The target is a putative pentatricopeptide protein from Rosa chinensis.

Target sequence: MLHSRPLPSVFLFTQILGQLVKLKQYSAVISLNRQMGLIGIVPNDYTLNTIINCYCHLNQMGFSLSVLAQFFKSGLQPDVFTLNTLINGFILENQVAKATALFTKMVEGGYCKPDVFTFNTVIKGFCMMGNNSAAMQLLRKMEERGYEPEPDVVTYTTII

Starting minibinder: SEEEYRRELEKLEEELEKLEKRAERLNNREQFESPEVTIKEYEELLEELRKLRERIKELKRKYPSEEIEELLEDAEAAIRFVEQNIEELRRR

The predicted pose of the binder on its target:
């Protein structure tokens, strides 16, 4: 009887995707993910987050949102890192209003608790637009007694 | 015994899967954090992976099998992944 080996570890594909992202080969990541799907490899949350990030870097936020819909269809739940990636993507496309709308939904809706990176990214977006008043308003909110998250070194250096 | 082996193998597999998921989360997050913080988190993960590797080697000595050999290879791959990411971050 011939003995067959199982498919490689899912983590091997994580390694390949991660290295391609570091090489800024974003289209290759998307292509590889499609090929993985064709041979029956089911994406996990890392893979979907990585594809969202790649579309963000390609200035294709519409496709990033389509992958977010795939999160829900796959029974996976977007987490704070998924949302942070989308917020950063909107900032990179100079769509600060959409980034702040998503941020507001996170804070008000209670779907996912924003972390310090979430706030720092939105603050960065305001600063890039020259809206230092909005950036300072958000920093003051973070500094309120008992507020979480508290500002960190990156928060303050982002404002300068 | 076979039952003891299966129980320990499953435990080690679950622990490796948790550490692999932690590596994935750190890799996603590193673009959003300072290199110093991320390196420290990777170093903590690397220590846990190395401890897990030694436990896998111990089970392999007691119960050699293709399954435990494959698990060891997976642990070594995770270690290399984390080591490479640490090295890359230090060059920035």
């Amino acid at each position: 009887m011939l003995h067959s080996r199982p498919l490689p570890s899912v983590f091997l594909f994580t390694q390949i995707l991660g290295q391609l992202v570091k090489l800024k080969q974003y289209s290759a990541v998307i292509s590889l993910n499609r090929q993985m799907g064709l041979i029956g490899i089911v994406p996990n949350d890392y893979t979907l987050n990585t594809i969202i990030n790649c579309y963000c870097h390609l200035n294709q936020m519409g496709f990033s949102l389509s992958v977010l819909a795939q999160f829900f269809k796959s029974g996976l739940q977007p987490d704070v890192f998924t949302l942070n990636t989308l917020i950063n993507g909107f900032i990179l496309e100079n769509q600060v209003a959409k980034a702040t709308a998503l941020f507001t939904k996170m804070v008000e809706g209670g779907y996912c608790k924003p972390d310090v990176f979430t706030f720092n990214t939105v603050i960065k977006g305001f600063c890039m637009m020259g809206n230092n008043s909005a950036a300072m308003q958000l920093l003051r909110k973070m500094e309120e007694r008992g507020y979480e998250p508290e500002p960190d070194v990156v928060t303050y250096t982002t404002i300068i | 015994s076979e039952e003891e082996y299966r129980r320990e193998l499953e435990k080690l597999e679950e622990e490796l899967e948790k550490l692999e998921k932690r590596a994935e989360r750190l890799n996603n997050r590193e673009q959003f954090e300072s290199p110093e913080v991320t390196i420290k988190e990777y170093e903590e993960l690397l220590e846990e992976l190395r401890k897990l590797r030694e436990r896998i080697k111990e089970l392999k000595r007691k119960y050699p099998s293709e399954e435990i050999e494959e698990l060891l290879e997976d642990a070594e791959a995770a270690i290399r992944f984390v080591e490479q990411n640490i090295e890359e971050l230090r060059r920035r």

All structures and binding effects described here are computed predictions, not laboratory measurements.

## Mutant 1: Asn28

Will changing the binder's asparagine 28 to leucine let it engage the target more strongly?

Result: No, predicted binding is about as strong, so the starting design remains the reference, our best so far. Leucine gives up a hydrogen bond to target Thr50 but keeps touching Tyr46 and reaches Asn49, which may compensate.

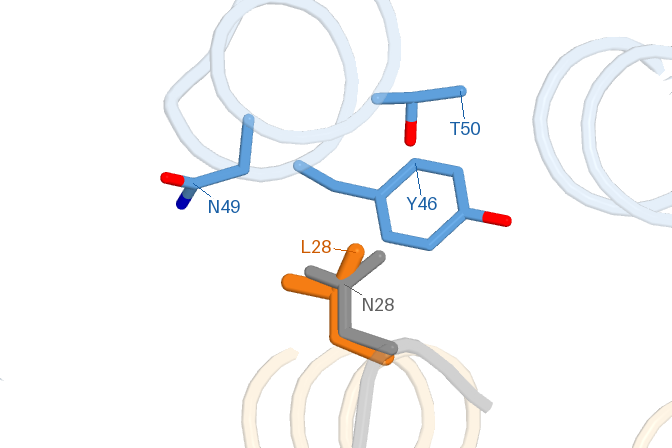
Asparagine 28 (gray) to leucine (orange), with target Tyr46, Asn49 and Thr50 (blue). Throughout, dashed lines are the polar contacts of just the one model drawn; some don't hold up in repeat predictions, and the text doesn't count them.

## Mutant 2: Leu9 and Phe32

Only improvements are kept. Does leucine 9 to tyrosine with phenylalanine 32 to arginine qualify?

Result: It doesn't; predicted binding drops sharply. In the reference, Leu9 has no steady target contact, while Phe32 rests against target Thr85 and Phe117. The mutant cannot be placed reliably, and Arg32 is the likelier cause.

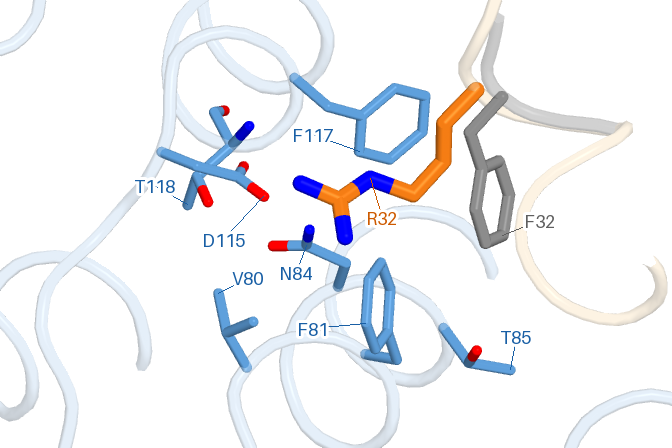
Phenylalanine 32 to arginine, overlaid on the reference pose near target Thr85 and Phe117.

## Mutant 3: Phe32

Does phenylalanine 32 to arginine alone strengthen or weaken the complex?

Result: It greatly weakens the modelled complex, again leaving no dependable pose. This mutation is damaging enough by itself, probably because a flexible, charged side chain replaces a ring suited to target Phe117.

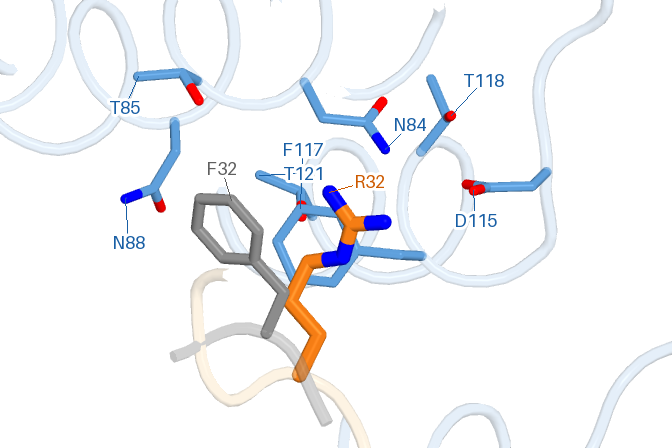
Phenylalanine 32 to arginine, overlaid on the reference pose beside target Asn84, Thr85 and Phe117.

## Mutant 4: Glu13

Does glutamate 13 to aspartate do anything to binding?

Result: Not really, the prediction is neutral. Neither side chain makes lasting contact with the target from this spot in helix 1.

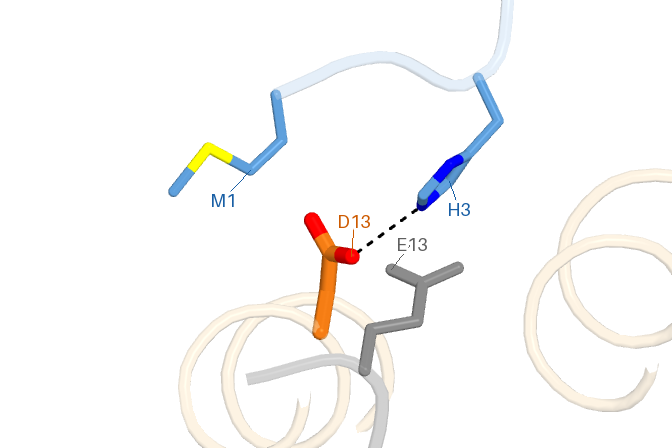
Glutamate 13 to aspartate, with target Met1 and His3.

## Mutant 5: Glu70

Which way does glutamate 70 to aspartate move binding?

Result: Predicted binding stays about level. Glu70, in helix 3, only grazes target Arg5. Aspartate settles against it and hydrogen-bonds to target His3, but these extra contacts bring no clear benefit.

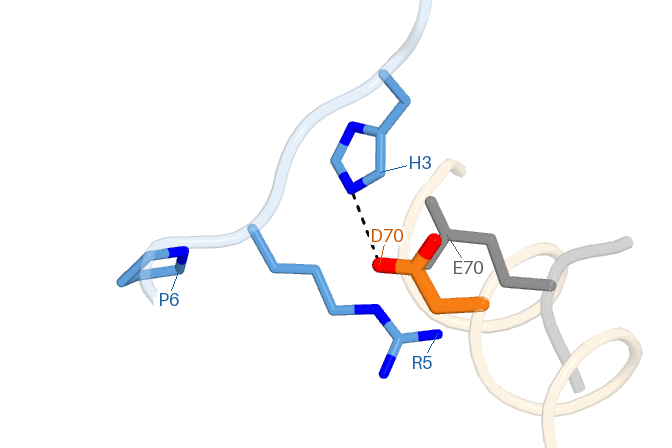
Glutamate 70 to aspartate, with target His3, Arg5 and Pro6.

## Mutant 6: Ala23

Will alanine 23 to glycine give the binder a stronger hold?

Result: No, the predicted hold is weaker. Glycine removes the methyl group touching target Phe11, and binder Phe32 loses contact with target Thr85. Glycine's flexibility may also loosen helix 1.

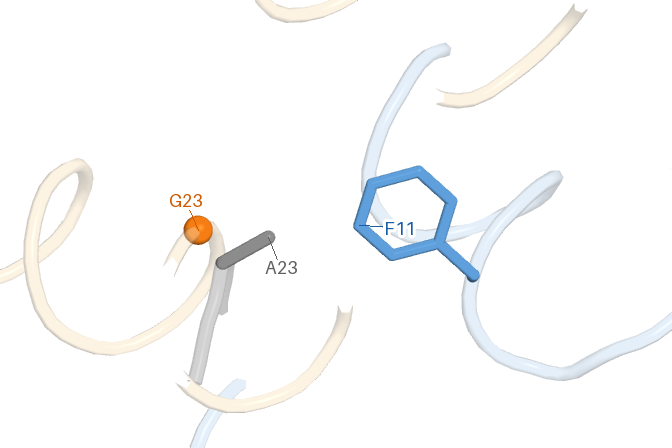
Alanine 23 to glycine, beside target Phe11.

## Mutant 7: Glu44 and Ala78

Does glutamate 44 to alanine with alanine 78 to glycine make the cut?

Result: It does; predicted binding rises, and this becomes the reference. Position 44 in helix 2 has no steady target contact before or after, and position 78 in helix 3 still just brushes target Phe11.

Elsewhere, binder Leu16 gains contact with target Phe11, binder Glu20 and Glu24 reach target Val10, and Glu24 leaves target Phe11 and Thr14. The binder may be settling differently, but neither mutation can be credited alone.

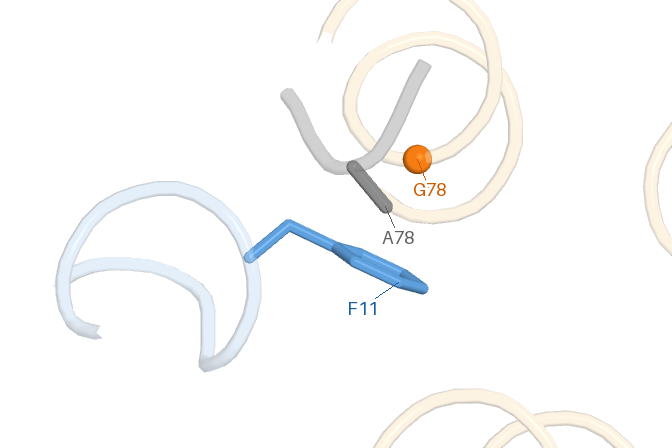
Alanine 78 to glycine, beside target Phe11.

## Mutant 8: Phe81 and Glu88

Does changing the binder's phenylalanine 81 to leucine and glutamate 88 to glutamine strengthen or weaken the complex?

Result: It severely weakens the predicted complex, and no convincing pose emerges. In the reference, binder Phe81 lies against target Phe11, Thr14 and Gln15, while Glu88 hydrogen-bonds to target Gln19 and forms a salt bridge with Lys22. Losing the ring, the charge or both could be responsible.

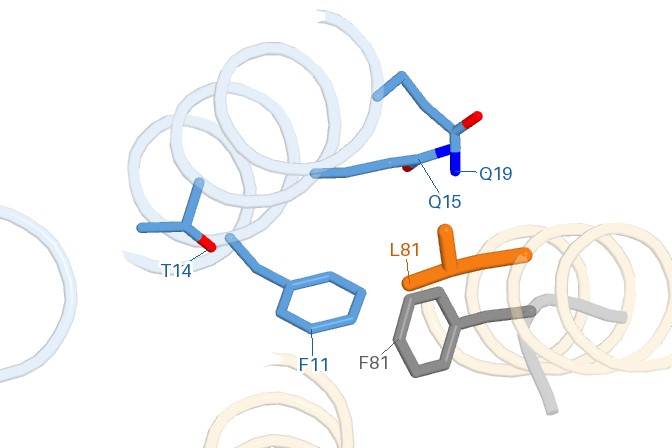
Binder phenylalanine 81 to leucine, with target Phe11, Thr14, Gln15 and Gln19.

## Mutant 9: Phe32

Does phenylalanine 32 to arginine affect binding in the current reference?

Result: Yes, predicted binding is far weaker, with no reliable placement. Here Phe32 nestles against the target's Phe81, Asn84 and Phe117, a largely aromatic patch that seems poorly suited to arginine.

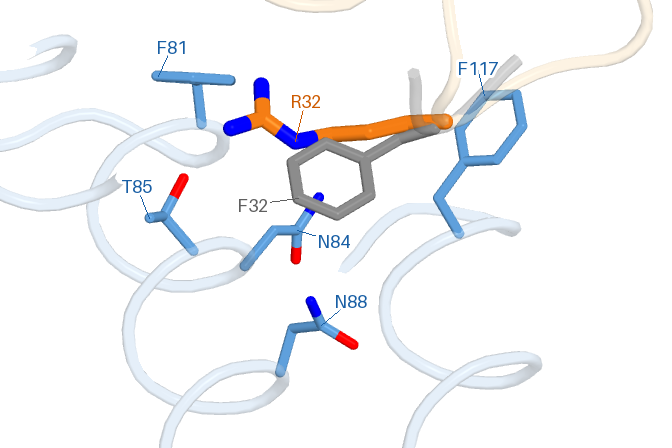
Phenylalanine 32 to arginine, overlaid on the reference pose near target Phe81, Asn84 and Phe117.

## Mutant 10: Glu24

In which direction does glutamate 24 to valine shift binding?

Result: Steeply downward in the prediction, with the pose left uncertain. Glu24 touches target Val10 and Tyr46 and hydrogen-bonds to Asn44, despite lying near the negatively charged Asp45. Valine removes that charge conflict, but probably pays more for being short, unable to make the hydrogen bond and less comfortable in a helix.

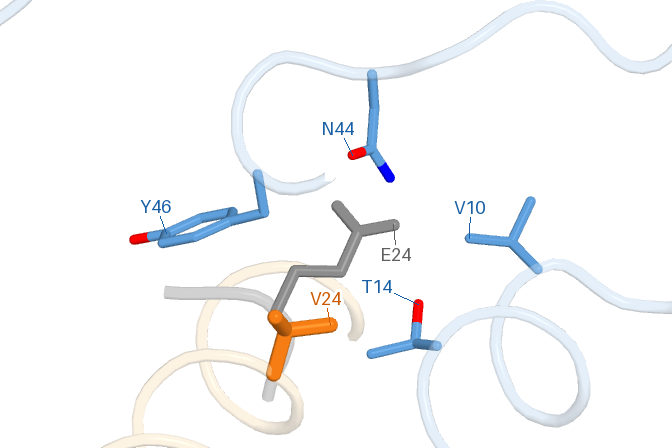
Glutamate 24 to valine, with target Val10, Thr14, Asn44 and Tyr46.

## Mutant 11: Glu30 and Phe81

Will glutamate 30 to methionine with phenylalanine 81 to leucine make the binder engage more strongly?

Result: No, predicted engagement is far weaker, without a trustworthy pose. Methionine cannot keep Glu30's salt bridge to target Lys22. Both mutants carrying Leu81 fare badly, which points to the missing ring, but each also removes a charged partner of Lys22, so the causes remain entangled.

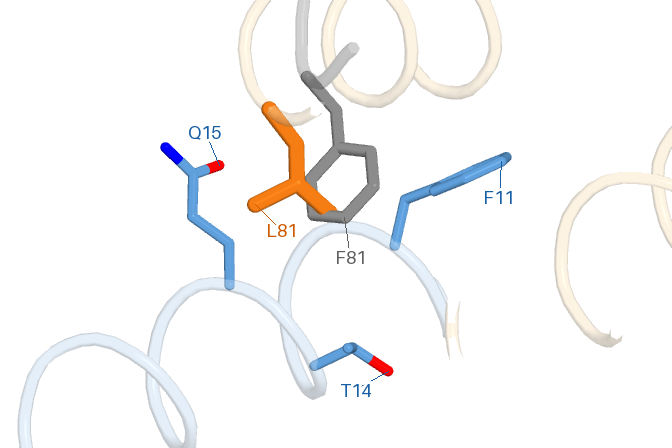
Binder phenylalanine 81 to leucine, with target Phe11, Thr14 and Gln15.

## Mutant 12: Glu20 and Leu49

Does glutamate 20 to aspartate with leucine 49 to isoleucine earn a place?

Result: It doesn't; computed binding goes down. Both positions still touch target Phe11, and Asp20 keeps Val10 while adding a hydrogen bond to Thr14. Binder Leu19 and Asp74 gain contacts too.

However, binder Glu24, Asn27 and Asn28 lose their links to target Val10, Thr14 and Thr50, respectively. Those losses may outweigh the gains, though neither mutation is isolated.

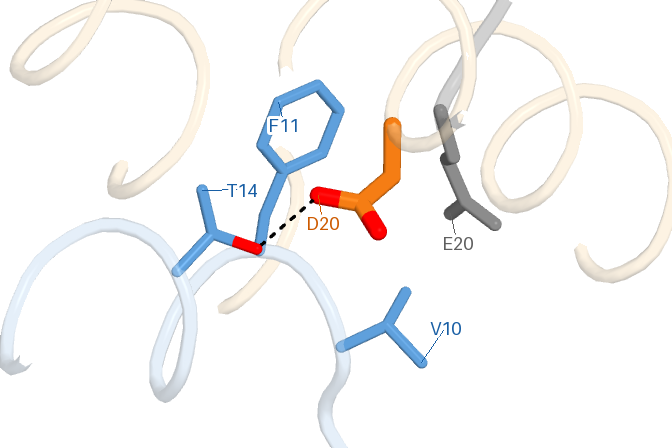
Glutamate 20 to aspartate, with target Val10, Phe11 and Thr14.

## Mutant 13: Glu24

Does glutamate 24 to glutamine tighten or loosen the complex?

Result: It greatly tightens the predicted complex and becomes the reference. Glutamine keeps the contacts with target Val10, Asn44 and Tyr46, and adds packing and a hydrogen bond with Thr14, although binder Lys21 loses its salt bridge to target Asp45.

The likely advantage is that glutamine sheds the negative charge near Asp45 while, unlike valine, preserving reach and hydrogen bonding.

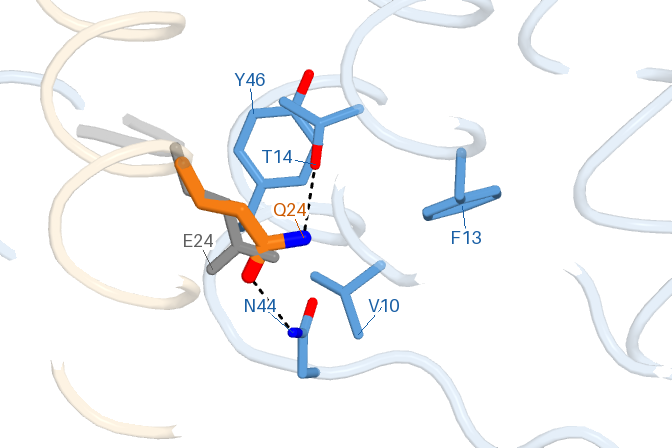
Glutamate 24 to glutamine, with target Val10, Thr14, Asn44 and Tyr46.

## Mutant 14: Phe32

With Gln24 in place, does phenylalanine 32 to arginine make any difference?

Result: Yes, modelled binding is much weaker. This time there is a pose: arginine touches target Phe81 and Phe117 but misses Asn84, and binder Asn28 loses its hydrogen bond to target Thr50. Merely reaching the aromatic patch is apparently not enough.

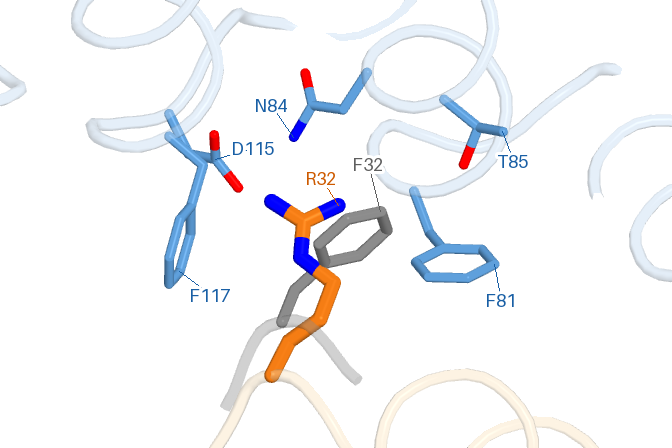
Phenylalanine 32 to arginine, with target Phe81, Asn84 and Phe117.

## Mutant 15: Leu49

Does leucine 49 to valine send binding up or down?

Result: Neither, by prediction, so the reference stays. The shorter side chain in helix 2 loses touch with target Phe11, while binder Gln84 gains a hydrogen bond to target Gln15. The lost contact seems dispensable or offset.

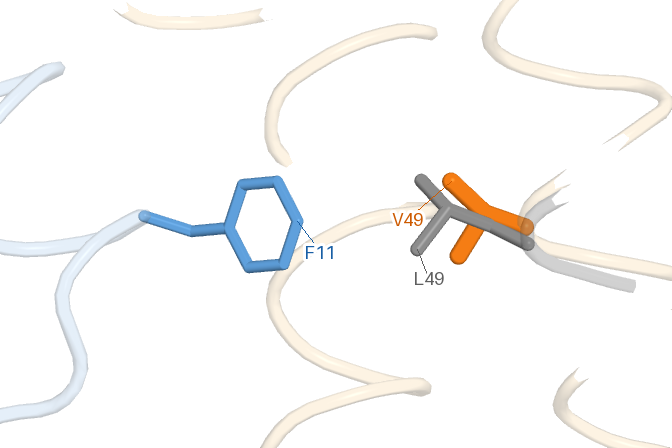
Leucine 49 to valine, with target Phe11.

## Mutant 16: Asn28 and Glu88

Will asparagine 28 to aspartate with glutamate 88 to lysine improve the binder's grip?

Result: No, the predicted grip is far weaker, with no reliable pose. Asp28 brings a charge to where asparagine meets target Tyr46, Thr50 and Phe81. Lys88 replaces a salt-bridge partner of target Lys22 with a like charge. Either mutation could hurt.

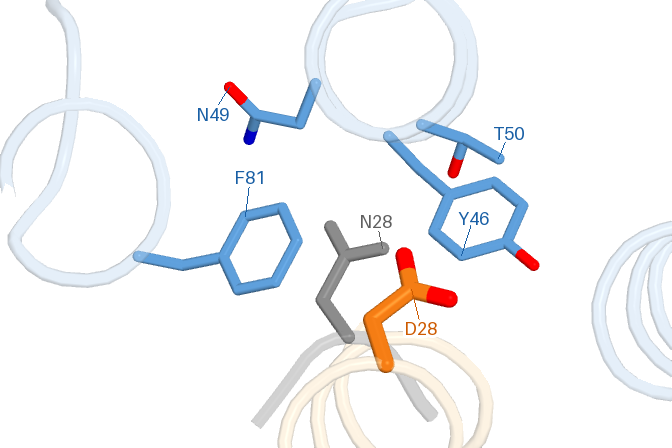
Asparagine 28 to aspartate, overlaid on the reference pose near target Tyr46, Asn49, Thr50 and Phe81.

## What this target wants

The best design is mutant 13, predicted to bind far better than the start, with a confidently modelled interface. It carries glutamate 24 to glutamine, glutamate 44 to alanine and alanine 78 to glycine.

Final sequence: SEEEYRRELEKLEEELEKLEKRAQRLNNREQFESPEVTIKEYEALLEELRKLRERIKELKRKYPSEEIEELLEDAEAGIRFVEQNIEELRRR

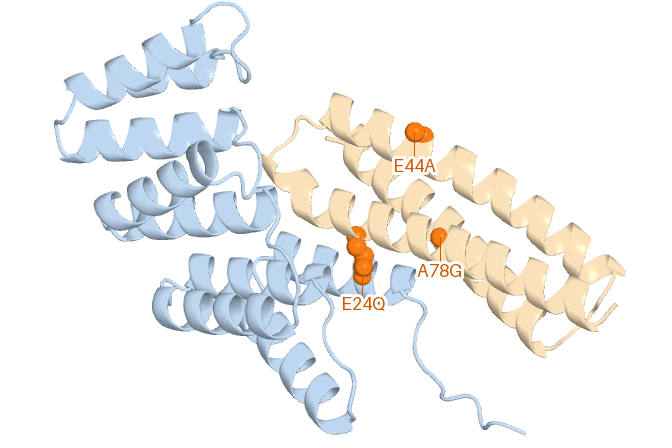
The final complex, with the target pale blue, the binder pale orange and changed side chains as orange spheres.

The predictions most clearly favor two features of helix 1: a long, neutral, hydrogen-bonding glutamine at position 24, near target Thr14, Asn44 and Asp45, and phenylalanine at 32, against target Phe81 and Phe117. They also favor alanine at 23 beside target Phe11, and Ala44 with Gly78 as a pair.

Less certainly, since the evidence comes from double mutants, they favor keeping the binder's aromatic Phe81 against target Phe11, and its acidic Glu30 and Glu88 around target Lys22.

They argue against arginine at 32, valine or a negative charge at 24, and glycine at 23. Positions 13, 28, 49 and 70 tolerate the single mutations tried, and an added contact alone does not ensure stronger predicted binding.